Client: How does a small helical binder grip a polar surface of loops, strand and helix, where exposed carboxylates sit among aromatic rings? The site is on a bacterial SnoaL-like domain-containing protein.

The target sequence: MAASRERREDHSVGVDIETARQFAASWVRAWNDHDLDGVLSHFDDDADFSSPVAAQLLPHTGGVLHGKQAIRDYWTIGLQRFPDLYFEIVHVYCGLDLIVINYRNHTGGLVSEVLTFNAAGQVVTGAGTYLLQDAAGASGAHPV

The starting minibinder: SNEGLVPYMTPEDRRYYDVLKKHAEYADRKLAEVPPGSELAKKLRARRAIVEARIQEAYARAAENA

Structure prediction before any mutation:
């Protein structure tokens, strides 16, 4: 048993600091190009995404989107609704098997995108989260 | 230039305006990189026009506060 068993902590390639920075930069660049294929290129086909905005725009989902196609459909609606969509990275946080991309969105509001990776480095979950002190005022303060 | 109105913006409008200006600069840089007759250039010009209109709206709100 001992000689054949090796305990390993699989921290996947997506959790080291330089890889996290490179991923976040690529992710934001794809968003700023309005290139959903680029955003989704590293997502697992069965990835889940959740957001309070998804609950508002697509109430039948309960705010949770299952699989790449549902996520693409939601983000297509987002780009149609917000043709001035533009993100500016503020901070990137690197965890054990996840990153948090903290960015200022097109309204000037703060968002943190939490992305969790599988061992192959693909996104398996994503969650859009919003600063509580920016509640109703910041996220929708100006016309879309 | 209406940039003299920036001090009269609310903090919320100022954050929005700052992002709009960065978006405009991004679109201008991207337009310099792509073929002028391409579909991408057409989309970028449409986005740039929207951003410009929203910048002018922010100036108009600031003028009411001046």
């Amino acid at each position: 048993m001992a000689a054949s068993r090796e305990r390993r902590e699989d921290h996947s390639v997506g959790v080291d600091i330089e890889t996290a920075r490179q991923f976040a930069a690529s992710w934001v660049r794809a968003w700023n190009d309005h290139d959903l294929d680029g955003v989704l290129s590293h997502f697992d086909d069965d990835a889940d995404f959740s957001s309070p905005v998804a609950a508002q725009l697509l109430p039948h989902t309960g705010g949770v989107l299952h699989g790449k196609q549902a996520i693409r459909d939601y983000w297509t609606i987002g780009l149609q609704r917000f043709p001035d969509l533009y993100f500016e990275i503020v901070h990137v946080y690197c965890g054990l098997d996840l990153i948090v991309i903290n960015y200022r969105n097109h309204t000037g509001g703060l968002v943190s995108e939490v992305l969790t990776f599988n061992a192959a480095g693909q996104v398996v979950t994503g969650a859009g989260t919003y600063l509580l002190q920016d509640a109703a005022g910041a996220s929708g303060a100006h016309p879309v | 230039s209406n940039e003299g109105l920036v001090p009269y913006m609310t903090p919320e409008d100022r954050r929005y305006y700052d992002v709009l200006k960065k978006h405009a600069e991004y679109a201008d840089r991207k337009l310099a990189e792509v073929p002028p007759g391409s579909e991408l250039a057409k989309k970028l010009r449409a986005r740039r026009a929207i951003v410009e209109a929203r910048i002018q709206e922010a100036y108009a709100r600031a003028a009411e506060n001046a």

Consultant: Charged and polar groups give up water when covered, so they need partners in return, while rings offer surface for nonpolar contact. Every structure and binding verdict here comes from computation, not experiment. Each design makes substitutions in the parent, the best binder so far, and is compared with it.

Client: What does Tyr16Phe/Lys22Ile do?

Consultant: Both sit in the binder's second helix. Tyr16 rests against target His106 and Thr107, while Lys22 lies along target Tyr86 and forms a salt bridge with Glu88. The pair is strongly disfavored by the calculation, and no reliable binding mode emerges. Losing the charge pair may matter, but its effect cannot be separated from losing the hydroxyl.

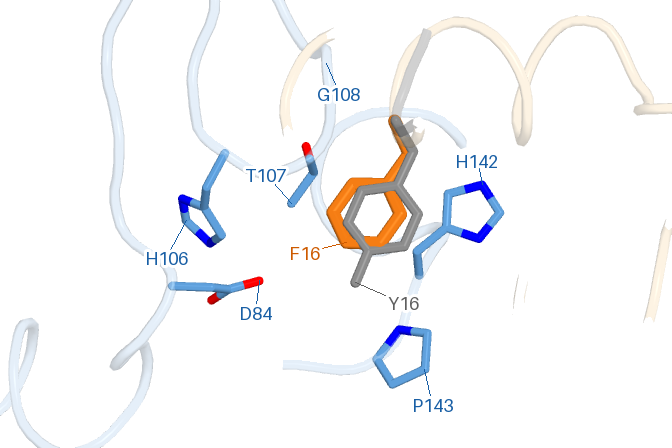
Tyr16Phe overlaid on the parent's pose near target His106 and Thr107, with the old side chain gray, the new one orange and target residues blue. The close-ups each come from a single predicted structure, whose polar contacts are dashed; the description keeps to bonds found in a majority of the models.

Client: And Tyr16Thr/Arg54Trp?

Consultant: Besides the same tyrosine, this replaces Arg54, which reaches from the third helix to form a salt bridge with target Asp84. The predicted effect is sharply negative, with the binder's placement uncertain. Tryptophan cannot balance a carboxylate and threonine covers less than tyrosine, so either could contribute.

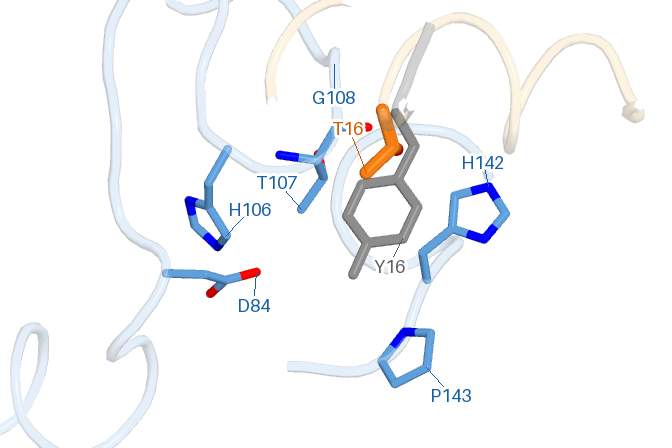
Tyr16Thr overlaid on the parent's pose near target His106 and Thr107.

Client: What about Tyr16Arg/Arg47Gln?

Consultant: Tyr16 again starts against target His106 and Thr107. Arg47, in the third helix, touches target His34 and hydrogen bonds to the backbone of Asn32. The calculation favors this design, which becomes the parent.

Arg16 keeps the Thr107 contact and forms a salt bridge with target Asp84, while Gln47 touches and hydrogen bonds to His34. Elsewhere, binder Leu40 meets target Asp33, binder Lys43 hydrogen bonds to the His34 backbone, and binder Arg15 no longer sits near the like charge of target Arg104. Better polar matching probably helps, though neither substitution can be credited alone.

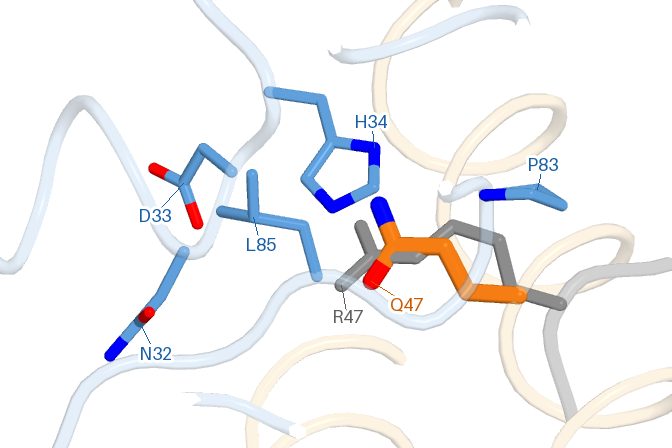
Arg47Gln beside target Asn32, Asp33 and His34.

Client: How does Leu20Phe fare on that parent?

Consultant: Leu20, in the second helix, only grazes target Asp84. The predicted effect is negative. Phenylalanine makes just glancing contact with Asp84 and His106, and binder Arg54 stops resting against Asp84. The ring may disturb a useful neighbor while adding little itself.

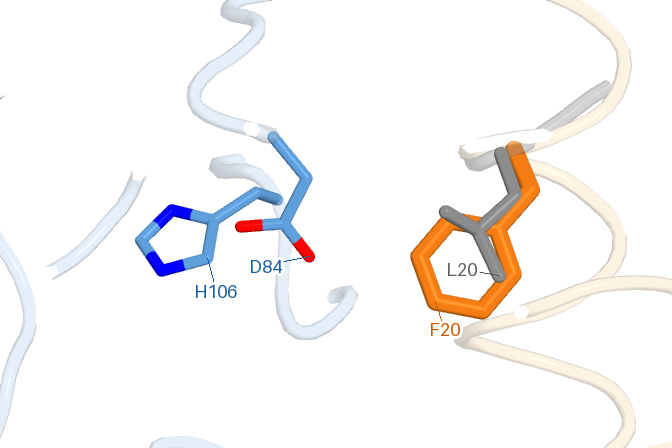
Leu20Phe near target Asp84 and His106.

Client: Take Lys22Phe/Tyr26Glu.

Consultant: Lys22 pairs with target Glu88. Tyr26, a turn along the helix, lies against target Asn32 and Tyr86 and hydrogen bonds to Asp33. This design is heavily disfavored, and the model cannot dock it convincingly. Removing a positive charge and adding a negative one near target carboxylates is a plausible cause, as is losing the tyrosine ring.

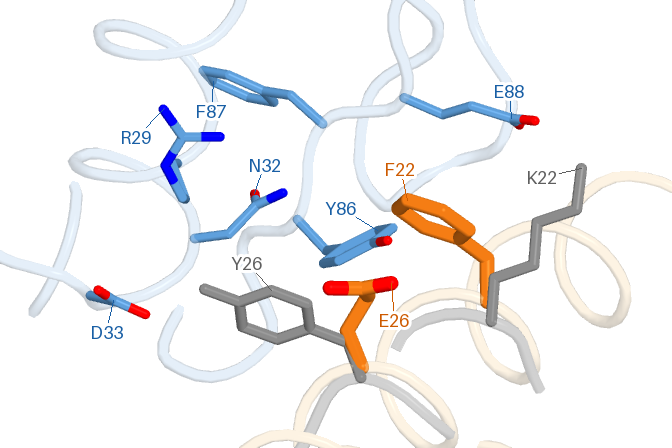
Lys22Phe/Tyr26Glu overlaid on the parent's pose near target Asn32, Asp33, Tyr86 and Glu88.

Client: What happens with Lys30Asn?

Consultant: Lys30, further along the second helix, forms a salt bridge with target Asp33. The calculation strongly disfavors the substitution and finds no dependable pose. Asparagine is shorter and neutral, and since nothing else is substituted, this suggests that the lysine's reach and charge matter.

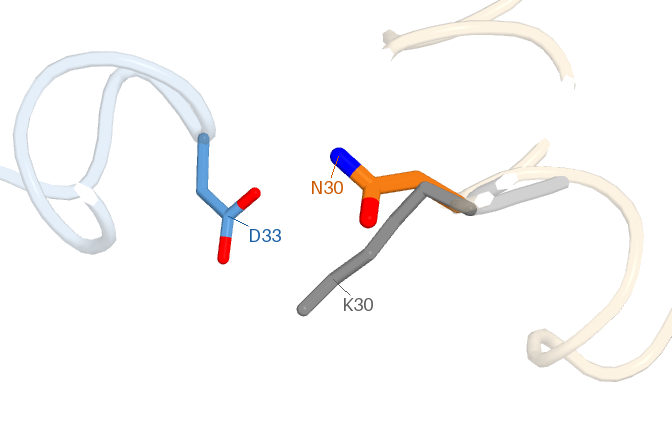
Lys30Asn overlaid on the parent's pose beside target Asp33.

Client: And Leu40Tyr?

Consultant: Leu40, in the third helix, sits against that same target Asp33. A large negative effect is predicted. The tyrosine hydrogen bonds to Asp33, but the binder shifts and its Lys30 loses the salt bridge. The new bond appears to be a poor trade for the existing charge pair.

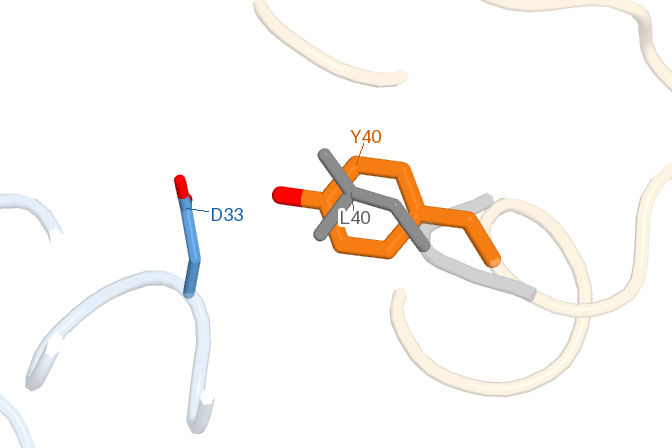
Leu40Tyr beside target Asp33.

Client: What does Leu20Lys give?

Consultant: The leucine has only its faint contact with target Asp84. Lysine is strongly disfavored, leaving the complex poorly defined. A positive charge near an aspartate might seem attractive, and the contacts do not explain the result. Leucine may help support the binder's own helices, though that is conjecture.

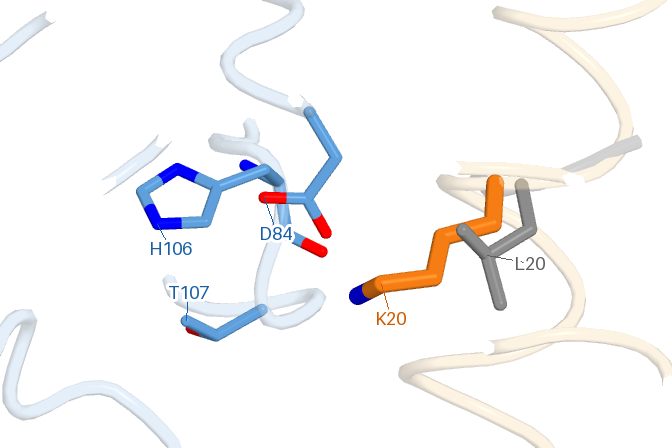
Leu20Lys overlaid on the parent's pose near target Asp84, His106 and Thr107.

Client: How about Glu33Arg?

Consultant: The binder's Glu33, in the second helix, has no persistent contact with the target. The predicted effect is positive, and Arg33 joins Arg16 and Gln47 in the parent. Arginine makes no lasting contact either, so the interface offers no direct explanation. The charge reversal could suit an acidic site from a distance, or help the binder's own fold.

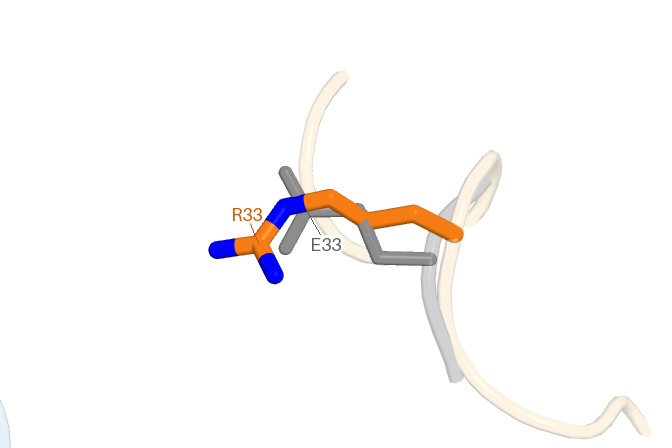
Glu33Arg, with no target residue close enough to be drawn.

Client: What of Gln47Arg/Arg54Gln?

Consultant: Gln47 touches and hydrogen bonds to target His34, and Arg54 pairs with target Asp84. Exchanging them is heavily disfavored by the calculation, with no trustworthy placement. The starting binder docks with arginine at 47, so suspicion falls more on the lost Asp84 salt bridge, although this design does not isolate it.

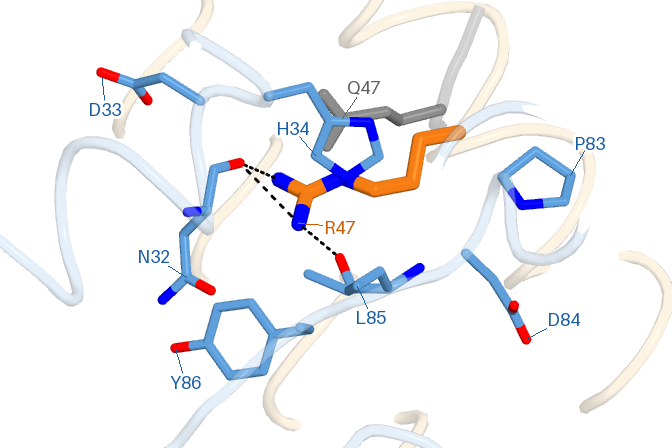
Gln47Arg among target Asn32, His34, Pro83 and Asp84.

Client: And Ile50Trp?

Consultant: Ile50, in the third helix, makes a nonpolar contact with target Pro83. The predicted effect is strongly negative, and the binding mode becomes uncertain. Tryptophan often stacks well on proline, but here it may be too bulky for the space that isoleucine fills.

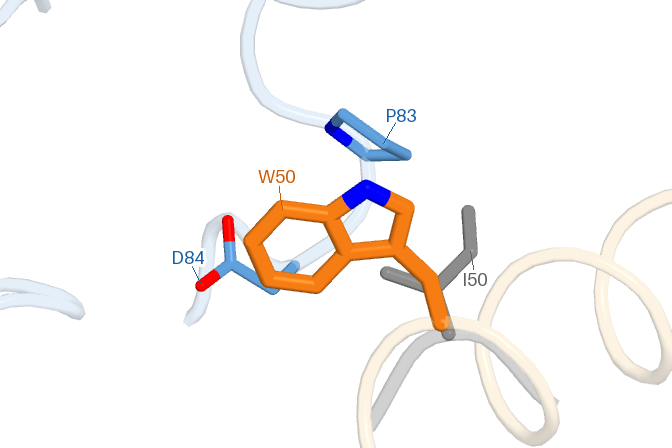
Ile50Trp near target Pro83 and Asp84.

Client: What comes of Lys30Ala/Leu40Tyr?

Consultant: Both original residues meet target Asp33, the lysine through a salt bridge and the leucine by resting against it. The calculation disfavors the pair by a wide margin and settles on no credible complex. Each position has already proved sensitive alone, and making room with alanine does not appear to rescue the tyrosine.

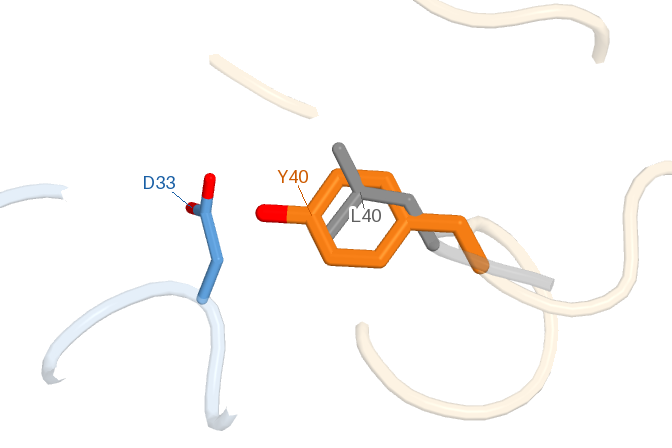
Leu40Tyr overlaid on the parent's pose beside target Asp33.

Client: How does Arg16Glu/Arg54Ala turn out?

Consultant: In this parent, Arg16 lies against target Thr107 without its earlier salt bridge, while Arg54 still pairs with target Asp84. The predicted effect is severely negative, and no firm pose is found. Replacing two positive charges near Asp84 with a carboxylate and a methyl group probably spoils the electrostatic match, though the shares are unknown.

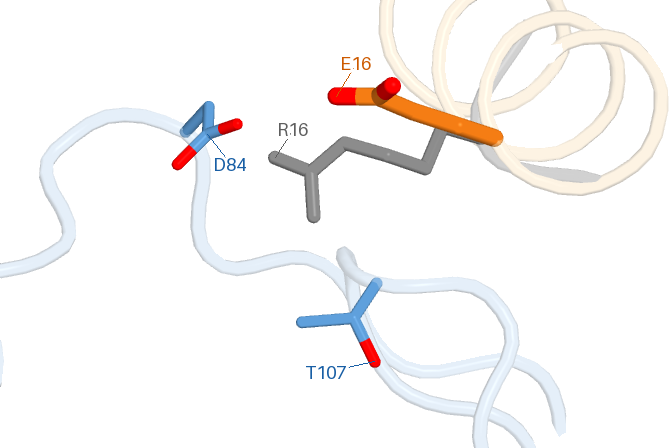
Arg16Glu overlaid on the parent's pose near target Asp84 and Thr107.

Client: What does Val19Met do?

Consultant: Val19, in the second helix, touches target Arg104 and His106. Methionine is favored by the calculation and is carried into the parent. It keeps both contacts and also reaches target Tyr86. Its longer, flexible side chain likely covers more of the patch formed by the two rings and the arginine, and it generally suits a helix better than valine.

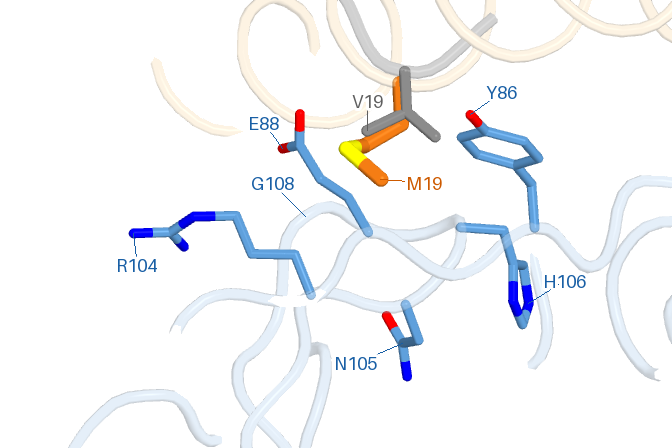
Val19Met beside target Tyr86, Arg104 and His106.

Client: And Leu40Gln?

Consultant: Leu40 still leans on target Asp33. Here the predicted effect is negative. Glutamine finds no stable contact, and binder Lys30 no longer lies snugly against Asp33. Together with the tyrosine result, this suggests that leucine helps seat the neighboring charge pair.

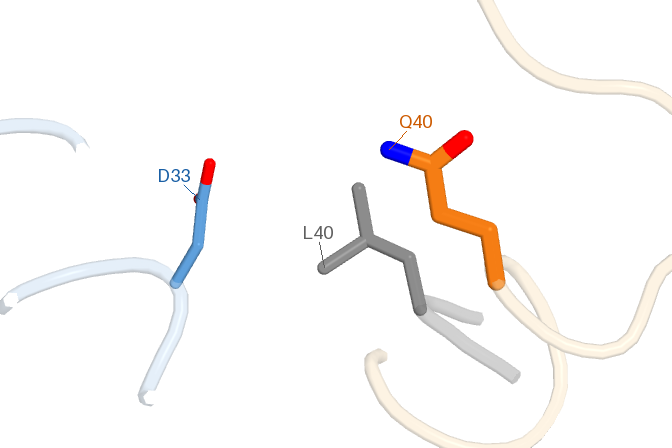
Leu40Gln near target Asp33.

Client: What about Arg16Thr/Ile50Lys?

Consultant: Arg16 contacts target Thr107, and Ile50 contacts target Pro83. The combination is strongly disfavored. Thr16 merely brushes His106 and Thr107, while Lys50 still meets Pro83. Binder Leu20 now settles against target Asp84, and binder Arg54 loses its close fit there. Shorter reach at 16 or a charge against the proline could be responsible.

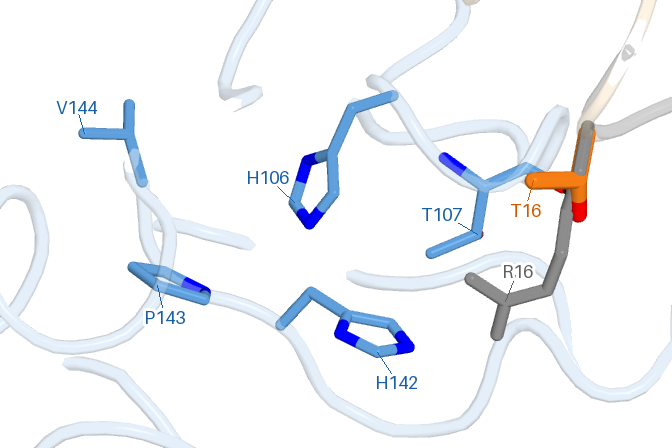
Arg16Thr near target His106 and Thr107.

Client: And Lys22Arg/Val51Gly?

Consultant: Lys22 lies along target Tyr86 and pairs with Glu88, while Val51, in the third helix, just skims target Asp84. The calculation predicts a large negative effect and cannot place the binder with confidence. Arginine preserves the charge, so its different shape may fit poorly, or glycine may loosen the helix. The two remain entangled.

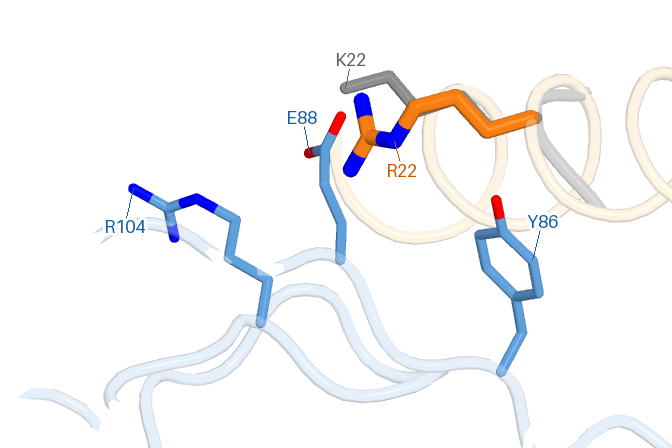
Lys22Arg overlaid on the parent's pose near target Tyr86, Glu88 and Arg104.

Client: Which design is best overall?

Consultant: The one carrying Tyr16Arg/Val19Met/Glu33Arg/Arg47Gln. It is strongly favored over the starting binder, and its interface is predicted with confidence.

Its sequence: SNEGLVPYMTPEDRRRYDMLKKHAEYADRKLARVPPGSELAKKLRAQRAIVEARIQEAYARAAENA

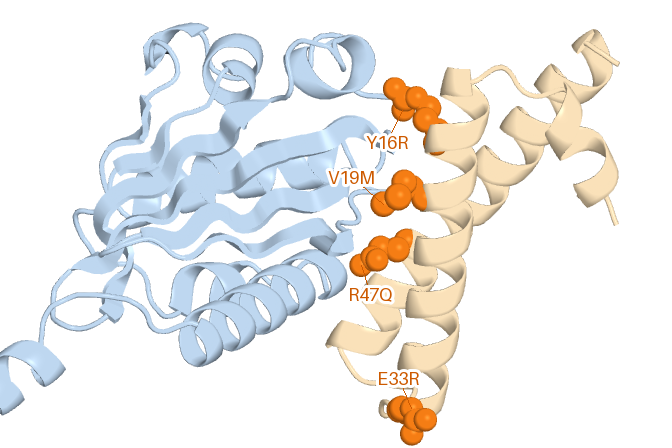
The final complex, with the target pale blue, the binder pale orange and side chains that differ from the start as orange spheres.

Client: So what does this target want from a binder?

Consultant: The predictions favor long, positive side chains facing its carboxylates: Lys30 for target Asp33, Arg54 for Asp84 and Lys22 for Glu88. The evidence is cleanest for Lys30, since the other two change only in combination.

Around those pairs, they favor moderately sized nonpolar residues: Met19 over target Tyr86, Arg104 and His106, Ile50 against Pro83, Leu40 beside Asp33 and Leu20 near Asp84.

Hydrogen bonds complete the modelled interface, from binder Tyr26 to target Asp33, Gln47 to His34, Lys43 to the His34 backbone and His23 to the Asp84 backbone, though Lys43 and His23 are never varied. Binder Tyr26 and His23 also lie against target Tyr86. The favored design has arginine at 16, against target Thr107, and at 33, away from direct contact.

The predictions argue against bulky aromatics at binder positions 20, 40 and 50, lysine at 20, glutamine at 40, and stripping the target's carboxylates of their partners, even in exchange for a new hydrogen bond.